Designing a nanobody against CutA1

The target was CutA1, a divalent ion tolerance protein from Thermodesulfobacteriota, and the binder was a 121-residue nanobody.

Target sequence: MDVIIFYVTCGSEAEAQKIAKALLEERLIACANLYPAIKSLYWWEGKIQEDHEVVLIMKTRKDLAPKVTTRVKELHSYECPCILTFSVKEGYEPFIDWIKKETGG

Starting nanobody: QVQLVESGGGMVQPGGSLRLSCAASGFTFSNYSMSWVRRAPGKGPEWVSVIKSNGGSPSYADSVEGRFTISRDNAKNTLYLQMNSLKPEDTALYYCARPNRFNPRSLSDYWGQGTQVTVSS

A model of the two together, with the target as the first chain:
Amino acid sequence: MDVIIFYVTCGSEAEAQKIAKALLEERLIACANLYPAIKSLYWWEGKIQEDHEVVLIMKTRKDLAPKVTTRVKELHSYECPCILTFSVKEGYEPFIDWIKKETGG
Amino acid sequence: QVQLVESGGGMVQPGGSLRLSCAASGFTFSNYSMSWVRRAPGKGPEWVSVIKSNGGSPSYADSVEGRFTISRDNAKNTLYLQMNSLKPEDTALYYCARPNRFNPRSLSDYWGQGTQVTVSS
């Protein structure tokens, strides 16, 4: 499967929108979904932190993953942002074709 | 020991400007993101701005966007906040902070003692 899903957490909806719009304009992703309010719990320096964040989900071609990672890091305000990928095992072929078309594939 | 010392606060009229400085010592300043946090009278801490270790991708709270500019000088181990078009609601104790690497909007364990900014007629 030549498409991939990105999972990125952001500090605000405005940040997530800025990143999503930039990557769409550059044709590095085909679409983005935002979950505007999540609670995050995580370890930092021996303590569990509790924050509110936004989840940014992006869909693109697998071969663009390094470029997407670089651009998200550049645009992101975090020193160490959560940038993870999930492989797509199978999907609705017309939607997969659309992803490839919109990202120059 | 991490030490963060803020300066440059004071009293200013609405519409005025101030420049805050933060002198950092006890750690390799150029390896860390730095942030400004403020505490208004009777309120909890509010994240104001963050800048990455290399000076990239500064980010601001909505309430200050377009009026405040964060910057850093890694050669001088100094963080700055230029505050323009100040409003009475900007009145607060301003802290320099070294945020966590995973969410700079989270409360930091490393804060200075703060510098008071008062905006009033």
């Amino acid at each position: 499967m030549d498409v991939i899903i990105f999972y990125v957490t952001c500090g605000s909806e405005a940040e997530a929108q800025k990143i999503a719009k930039a990557l769409l304009e550059e044709r590095l992703i085909a679409c983005a979904n935002l979950y505007p309010a999540i609670k995050s719990l995580y370890w930092w320096e021996g303590k569990i932190q509790e924050d509110h964040e936004v989840v940014l989900i992006m869909k693109t071609r697998k071969d663009l993953a390094p470029k997407v990672t670089t651009r998200v890091k550049e645009l992101h305000s975090y020193e160490c942002p959560c940038i993870l990928t999930f492989s797509v095992k199978e999907g609705y072929e017309p939607f997969i074709d659309w992803i490839k078309k919109e990202t120059g594939g | 020991q991490v030490q963060l010392v803020e300066s440059g606060g004071g009293m200013v009229q609405p519409g005025g400007s101030l420049r805050l400085s933060c002198a950092a010592s006890g750690f390799t300043f150029s390896n860390y993101s730095m942030s400004w946090v403020r505490r208004a009278p009777g309120k909890g801490p509010e994240w104001v701005s963050v800048i990455k270790s290399n000076g990239g991708s500064p980010s601001y709270a909505d309430s200050v966007e377009g009026r405040f500019t964060i910057s850093r000088d890694n050669a001088k181990n100094t963080l700055y906040l230029q505050m323009n078009s100040l409003k009475p609601e900007d009145t607060a104790l301003y802290y320099c902070a070294r945020p966590n690497r995973f969410n700079p909007r989270s409360l930091s364990d490393y804060w200075g003692q703060g510098t008071q900014v008062t905006v009033s007629s």

The site combined a target loop running from His76 to Cys80, the helix end just before it, strands carrying Tyr42, Trp44 and Asp51, and a loop at Gly11. It offered aromatic rings, acidic side chains and exposed backbone. Numbering is sequential along each chain and follows no antibody scheme.

All structures and outcomes were computed, and none was measured experimentally. Each trial made two substitutions in the parent, meaning the best design so far, which was kept unless a variant beat it.

1. Ser53Tyr and Asn103Ile replaced a CDR2 serine hydrogen-bonded to target Glu79 and a CDR3 asparagine bonded to target Asp51 and Tyr78. The variant was predicted to underperform the parent by a wide margin. It could not be placed reliably on the target, perhaps because bulkier, less polar side chains could not reproduce those bonds.

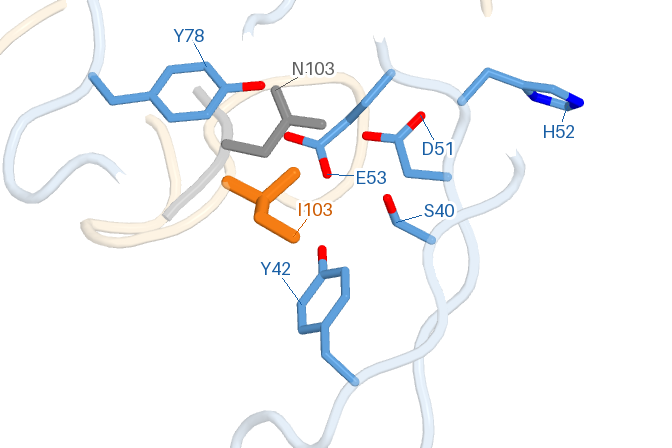
Asn103Ile near target Tyr42, Asp51 and Tyr78, with the old side chain gray, the new one orange and target residues blue. Only one of the repeated predictions is pictured each time, with dashes for its possible hydrogen bonds; the text goes by what most predictions agree on, which may be fewer bonds.

2. Phe102Pro and Arg105Ser changed CDR3, where the phenylalanine lay against target Tyr42, Trp44 and Cys80 and the arginine bonded to the target's Gly11 backbone. With both applied, predicted binding was reduced. Pro102 kept the aromatic contacts but lost Cys80, Ser105 found no steady partner, and the nanobody shifted. The shorter side chains probably braced the loop less well.

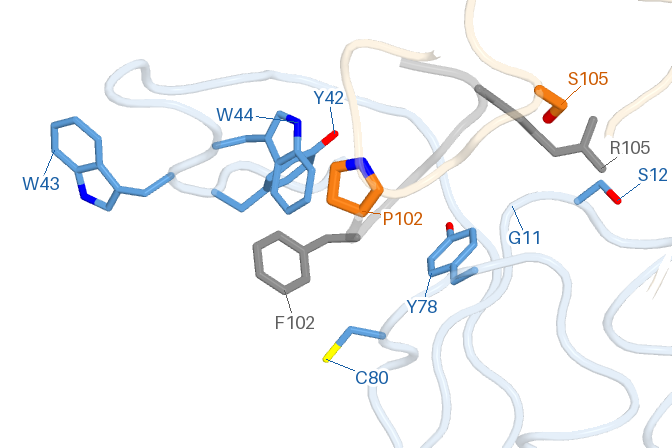
Phe102Pro and Arg105Ser with target Gly11, Tyr42, Trp44 and Cys80.

3. Ser59Met and Asn103Tyr replaced a CDR2 serine that grazed target Ser77 and the asparagine bonded to target Asp51 and Tyr78. Versus the parent, this design was predicted to bind far better, and it became the new parent. Met59 rested on target Gly11 and Ser77, Tyr103 lay against target Tyr42 and Glu53, and binder Ser57 gained a bond to the target's Leu75 backbone. The added packing apparently outweighed the lost asparagine bonds, though neither substitution could be credited alone.

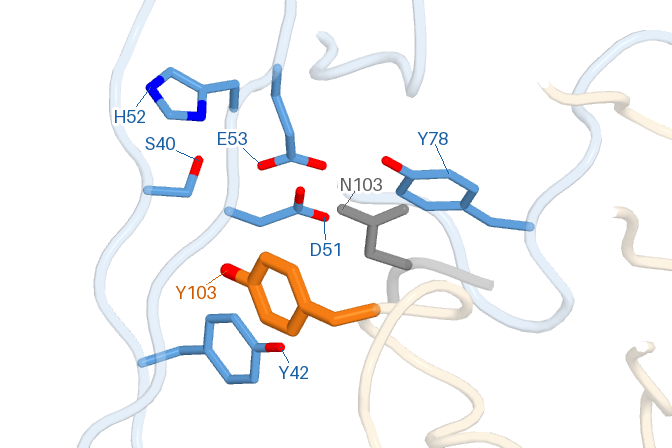
Asn103Tyr among target Tyr42, Asp51, Glu53 and Tyr78.

4. Ser33Arg and Ser106Met altered a CDR1 serine bonded to target Glu79 and a CDR3 serine that brushed target Tyr42, Trp44 and Gln49. The computed effect was strongly unfavorable. No dependable binding geometry emerged. Arginine beside a glutamate looks attractive, but there may have been too little room for it.

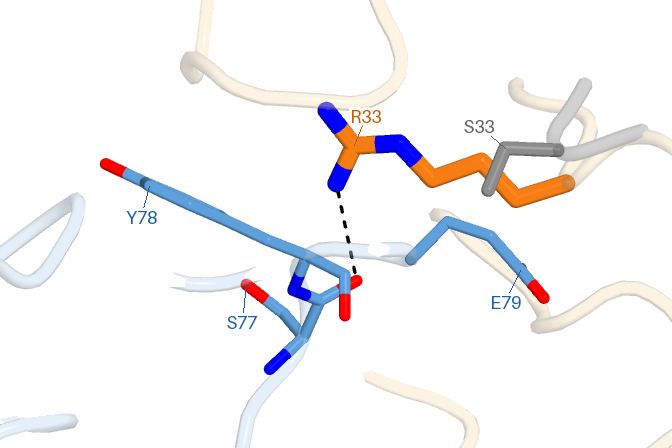
Ser33Arg beside target Ser77, Tyr78 and Glu79.

5. Pro104Phe and Ser106Trp put large rings in place of a proline resting on target Tyr78 and the lightly engaged serine near target Trp44. The modelled binder fell far short of the parent. Phe104 contacted target Gly11 and Tyr78, but Trp106 found no lasting contact. The nanobody shifted, and its Lys52 and Ser57 lost some contacts, suggesting that the bulk was accommodated at the expense of CDR2.

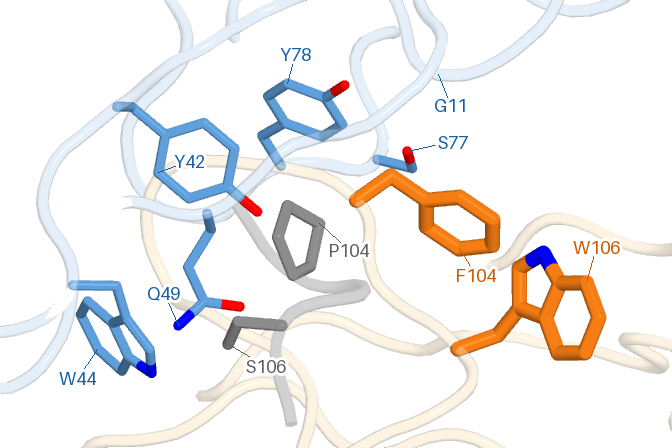
Pro104Phe and Ser106Trp with target Gly11, Tyr42, Trp44 and Tyr78.

6. Ser53Asp and Ser57Ile replaced two CDR2 serines, the first bonded to target Glu79 and the second to the target backbone at Glu74 and Leu75. With these applied, binding was expected to drop sharply. Asp53 disengaged, plausibly repelled by Glu79. Ile57 lay along target Leu75 to Ser77 but had no hydroxyl for the backbone bonds.

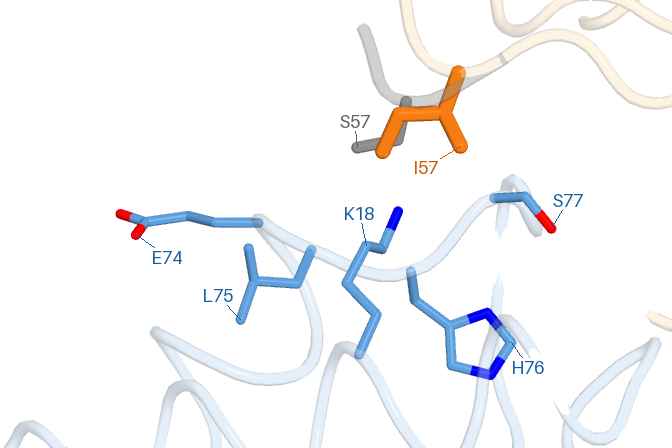
Ser57Ile beside target Glu74, Leu75, His76 and Ser77.

7. Arg101Glu and Tyr103Phe changed an arginine lying against target Glu79 and Cys80 and the tyrosine against target Tyr42 and Glu53. Relative to the parent, the pair was predicted to bind worse. Glu101 kept the backbone bond to Cys80 but no longer packed there, while Phe103 kept both partners. The contacts explained little, although a new negative charge beside Glu79 or the missing hydroxyl could have mattered.

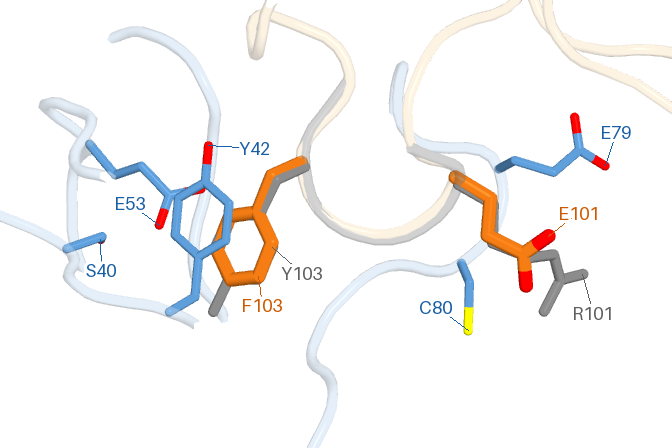
Arg101Glu and Tyr103Phe with target Tyr42, Glu53, Glu79 and Cys80.

8. Ser33Lys and Arg105Asn replaced the serine bonded to target Glu79 and an arginine that now formed a salt bridge with target Asp51 and bonds to the backbone of target Gly11 and His52. The prediction was strongly unfavorable. No trustworthy complex resulted. Lysine may have crowded position 33, and asparagine lacked the arginine's reach and charge.

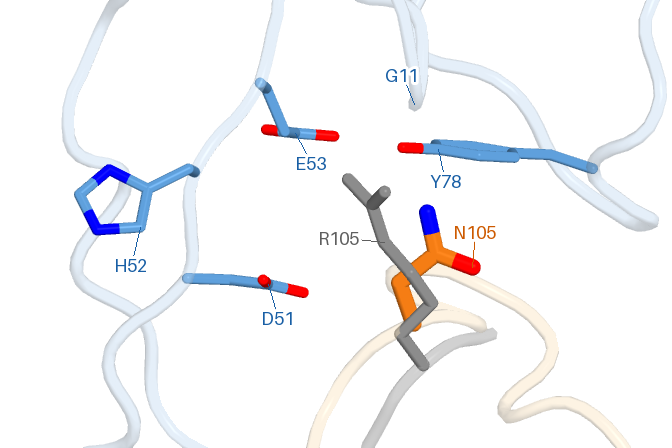
Arg105Asn near target Gly11, Asp51 and His52.

9. Ser33Ala and Ser106Thr removed the hydroxyl bonded to target Glu79 and added a methyl to the serine skimming target Tyr42, Trp44 and Gln49. The binder was predicted to outperform the parent and took its place. Ala33 sat against Glu79, while Thr106 hydrogen-bonded to Tyr42 and fitted against Trp44 and Gln49. Threonine probably filled that space more fully, and the hydrogen bond at position 33 appeared dispensable.

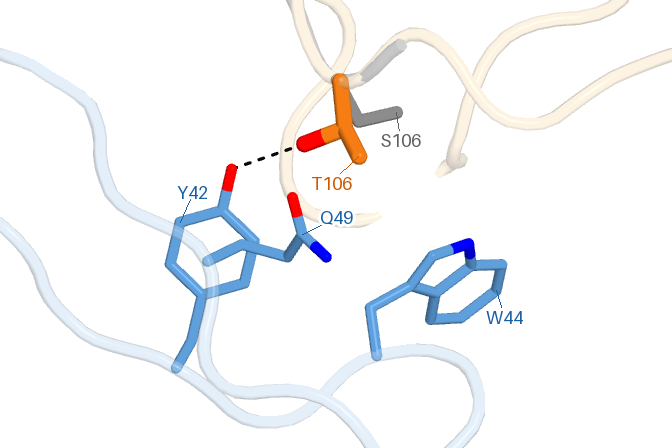
Ser106Thr with target Tyr42, Trp44 and Gln49.

10. Leu107Pro and Asp109His changed two CDR3 residues with no steady target contact, although the aspartate had lain near target Glu45 in the starting design. With both applied, modelled binding was enhanced, and this became the parent. Pro107 only grazed target Gln49, and His109 only grazed Glu45. Such light contacts hardly explained the gain, which may have come from a stiffer loop or less charge repulsion.

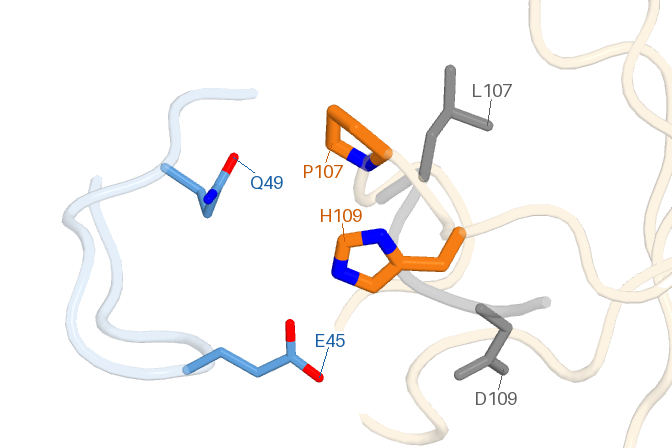
Leu107Pro and Asp109His near target Glu45 and Gln49.

11. Ala33Lys and Tyr103Met replaced the alanine against target Glu79 and the ring against target Tyr42 and Glu53. Compared with the parent, the variant was computed to bind far worse. Its position on the target was uncertain, as with the earlier long, basic residues at position 33. That again suggested crowding, though losing the ring could also have contributed.

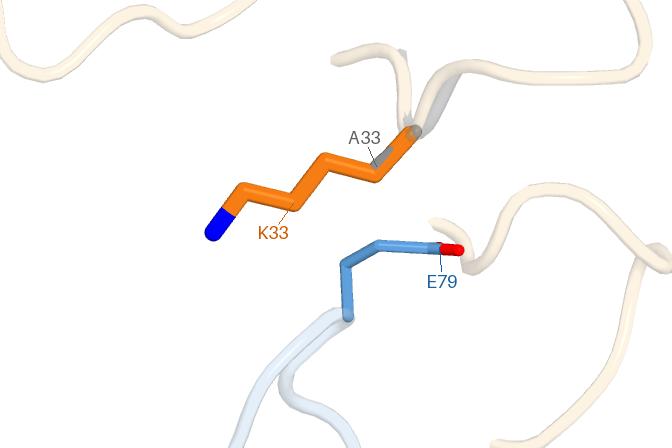
Ala33Lys near target Glu79, with the variant laid onto the parent's pose.

12. Ser57Asp and Arg105Lys changed the serine bonded to the backbone of target Glu74 and Leu75 and the arginine holding target Gly11, Asp51 and His52. The modelled effect was highly unfavorable. Lys105 retained the arginine's contacts, whereas Asp57 traded the backbone bonds for a salt bridge to target Lys18. Binder Lys52 and Ser53 also lost contacts, so a disturbed CDR2 seemed the likelier cause.

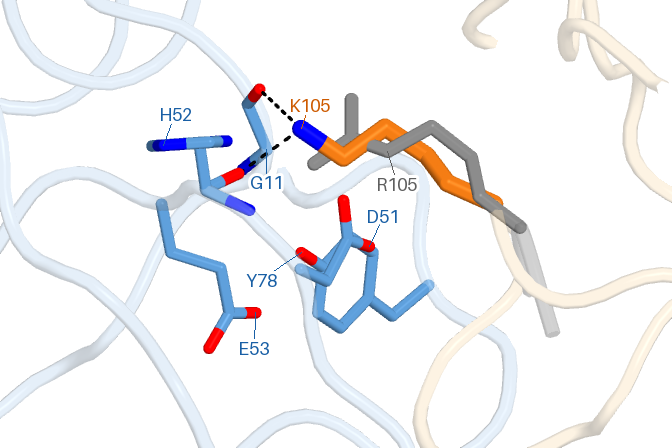
Arg105Lys with target Gly11, Asp51 and His52.

13. Asn100Met and Arg105Lys replaced a CDR3 asparagine resting on target Trp44 and the arginine paired with target Asp51. The binder was expected to underperform the parent badly. Met100 reached target Tyr42 as well as Trp44, but this time Lys105 lacked the salt bridge, and binder Ala33 came away from target Glu79. Lysine may have been a less dependable partner for Asp51, or methionine may have displaced its neighbors.

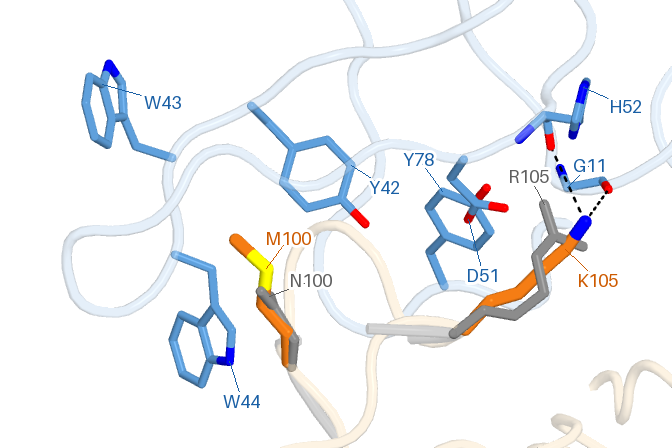
Asn100Met and Arg105Lys with target Gly11, Tyr42, Trp44 and Asp51.

14. Ser57Tyr and Tyr103His altered the serine bonded to target Glu74 and Leu75 and the tyrosine against target Tyr42 and Glu53. With these in place, predicted binding was greatly reduced. Tyr57 touched the same residues without the backbone bonds, and His103 reached only Tyr42. Both losses plausibly counted.

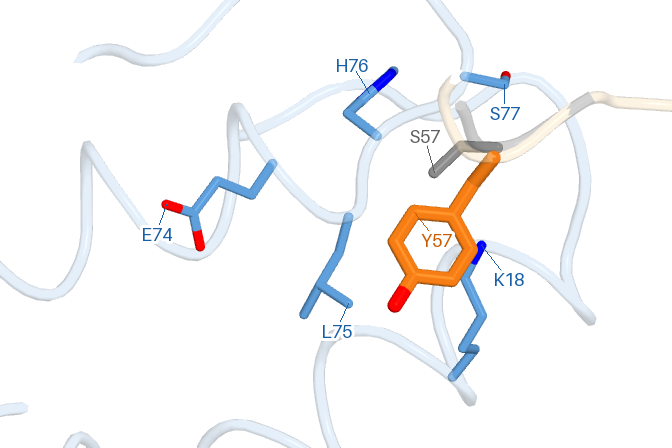
Ser57Tyr near target Lys18, Glu74 and Leu75.

15. Tyr103Trp and Pro107Asn enlarged the ring against target Tyr42 and Glu53 and replaced the proline brushing target Gln49. Versus the parent, the design was modelled to bind worse. Trp103 added a contact with target Ser40, Asn107 skimmed target Trp44, and binder Thr106 lost its packing against Gln49. Removing the proline may have loosened the loop, or tryptophan may have fitted less well despite its reach.

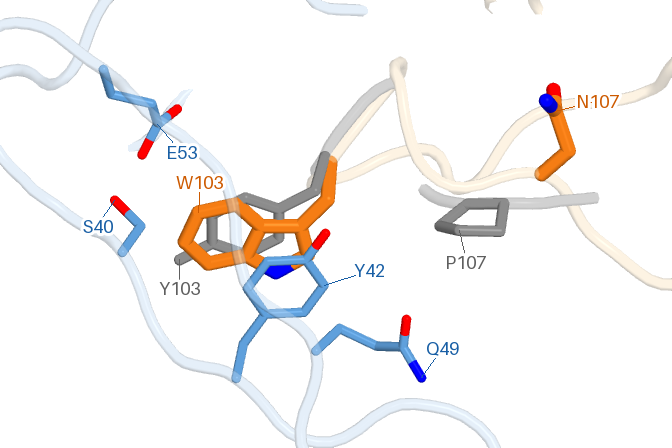
Tyr103Trp and Pro107Asn with target Ser40, Tyr42, Gln49 and Glu53.

16. Met59Ser and Thr106Ser restored two starting serines. The methionine had covered target Gly11, Ser77 and Tyr78, and the threonine had engaged target Tyr42, Trp44 and Gln49. The computed effect was unfavorable. Ser59 merely brushed Ser77, and Ser106 kept only its packing against Tyr42, which suggested that at least one of the larger side chains filled useful space.

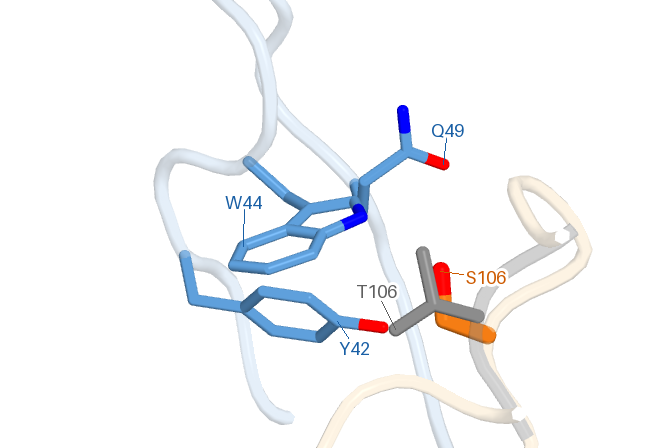
Thr106Ser beside target Tyr42, Trp44 and Gln49.

17. Lys52Asn and Ser57Tyr both changed CDR2. The lysine had bonded to the backbone of target Lys73, Glu74 and His76 while lying along Ser77 to Glu79, and the serine had bonded to target Glu74 and Leu75. The binder was predicted to trail the parent by a long way. No reliable pose was found, probably because both side chains gripping this stretch of backbone were gone.

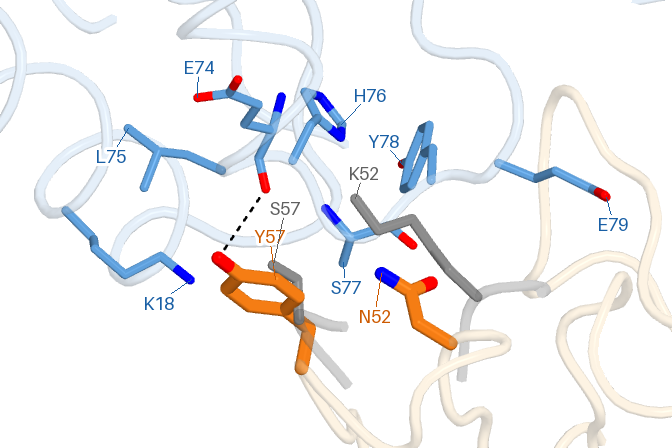
Lys52Asn and Ser57Tyr along target Glu74 to Glu79.

18. Ser57Leu and Tyr103Phe replaced the serine bonded to target Glu74 and Leu75 and the tyrosine against target Tyr42 and Glu53. With both applied, computed binding fell steeply. Phe103 kept its partners, while Leu57 lay along target Leu75 to Ser77 without hydrogen bonds. Tyr103Phe had accompanied a smaller loss in trial 7, which pointed toward position 57, although the parents differed.

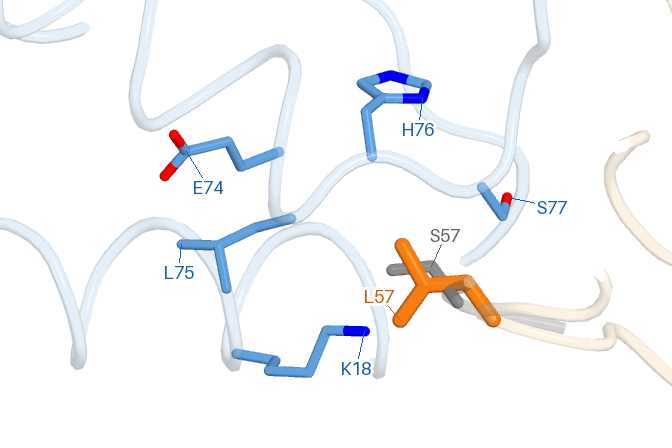
Ser57Leu near target Glu74, Leu75, His76 and Ser77.

19. Pro104Leu and Arg105Ser replaced the proline on target Tyr78 and the arginine engaging target Gly11, Asp51 and His52. The predicted effect was strongly unfavorable. Leu104 contacted target Ser77 and Tyr78, but Ser105 scarcely reached Asp51. The nanobody shifted and its Lys52 lost its packing along the target loop, suggesting that this part of CDR3 helped to seat CDR2.

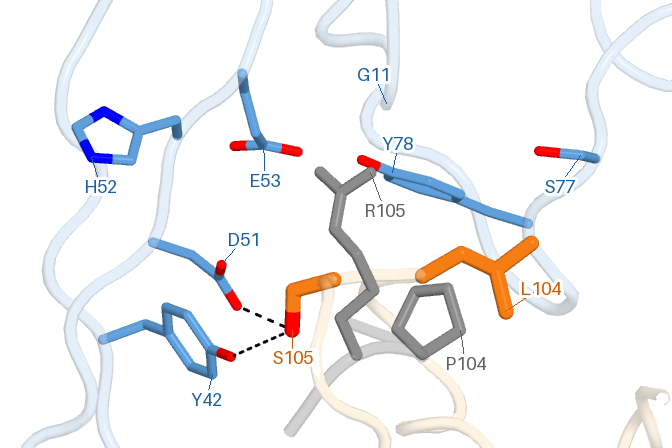
Pro104Leu and Arg105Ser with target Gly11, Asp51, Ser77 and Tyr78.

The best design overall came from trial 10 and carried Ser33Ala, Ser59Met, Asn103Tyr, Ser106Thr, Leu107Pro and Asp109His. It was predicted to bind far better than the starting nanobody, with a confidently modelled interface.

Final nanobody: QVQLVESGGGMVQPGGSLRLSCAASGFTFSNYAMSWVRRAPGKGPEWVSVIKSNGGSPMYADSVEGRFTISRDNAKNTLYLQMNSLKPEDTALYYCARPNRFYPRTPSHYWGQGTQVTVSS

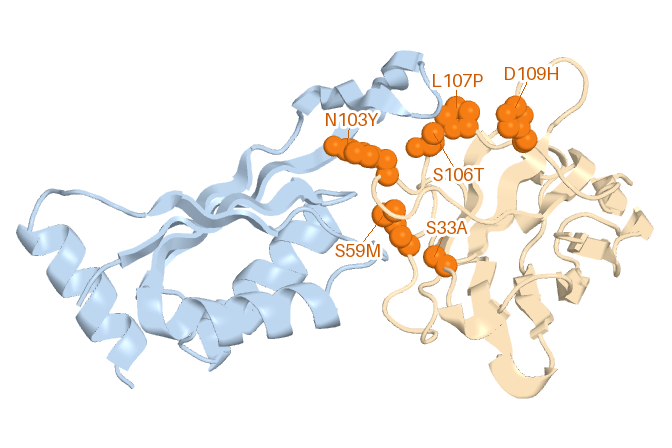
The whole final complex, with the target pale blue, the binder pale orange and side chains that differ from the start as orange spheres.

Because substitutions came in pairs, the preferences of single positions remain inferences. Along target Lys73 to Glu79, the predictions favored a polar grip from binder Lys52, Ser53 and Ser57, with a small residue such as alanine at position 33. In CDR3, they favored Arg101 against target Glu79 and Cys80, Pro104 on target Tyr78, and Arg105 joining target Asp51 to the nearby backbone. Binder Asn100 and Phe102 stayed against target Trp44 and Cys80, respectively.

Around that core, the predictions favored packing that left the grip intact: a flexible, hydrophobic Met59 over target Gly11, Ser77 and Tyr78, an aromatic Tyr103 against target Tyr42 and Glu53, and a compact, hydroxyl-bearing Thr106 beside target Tyr42 and Trp44. Binder Pro107 and His109 suited the rim. The predictions argued against long basic residues at binder position 33, bulky or acidic ones at 53 and 57, large ones at 104 and 106, and shortening Arg105. New contacts generally did not pay when they cost CDR2 its hold on the target backbone.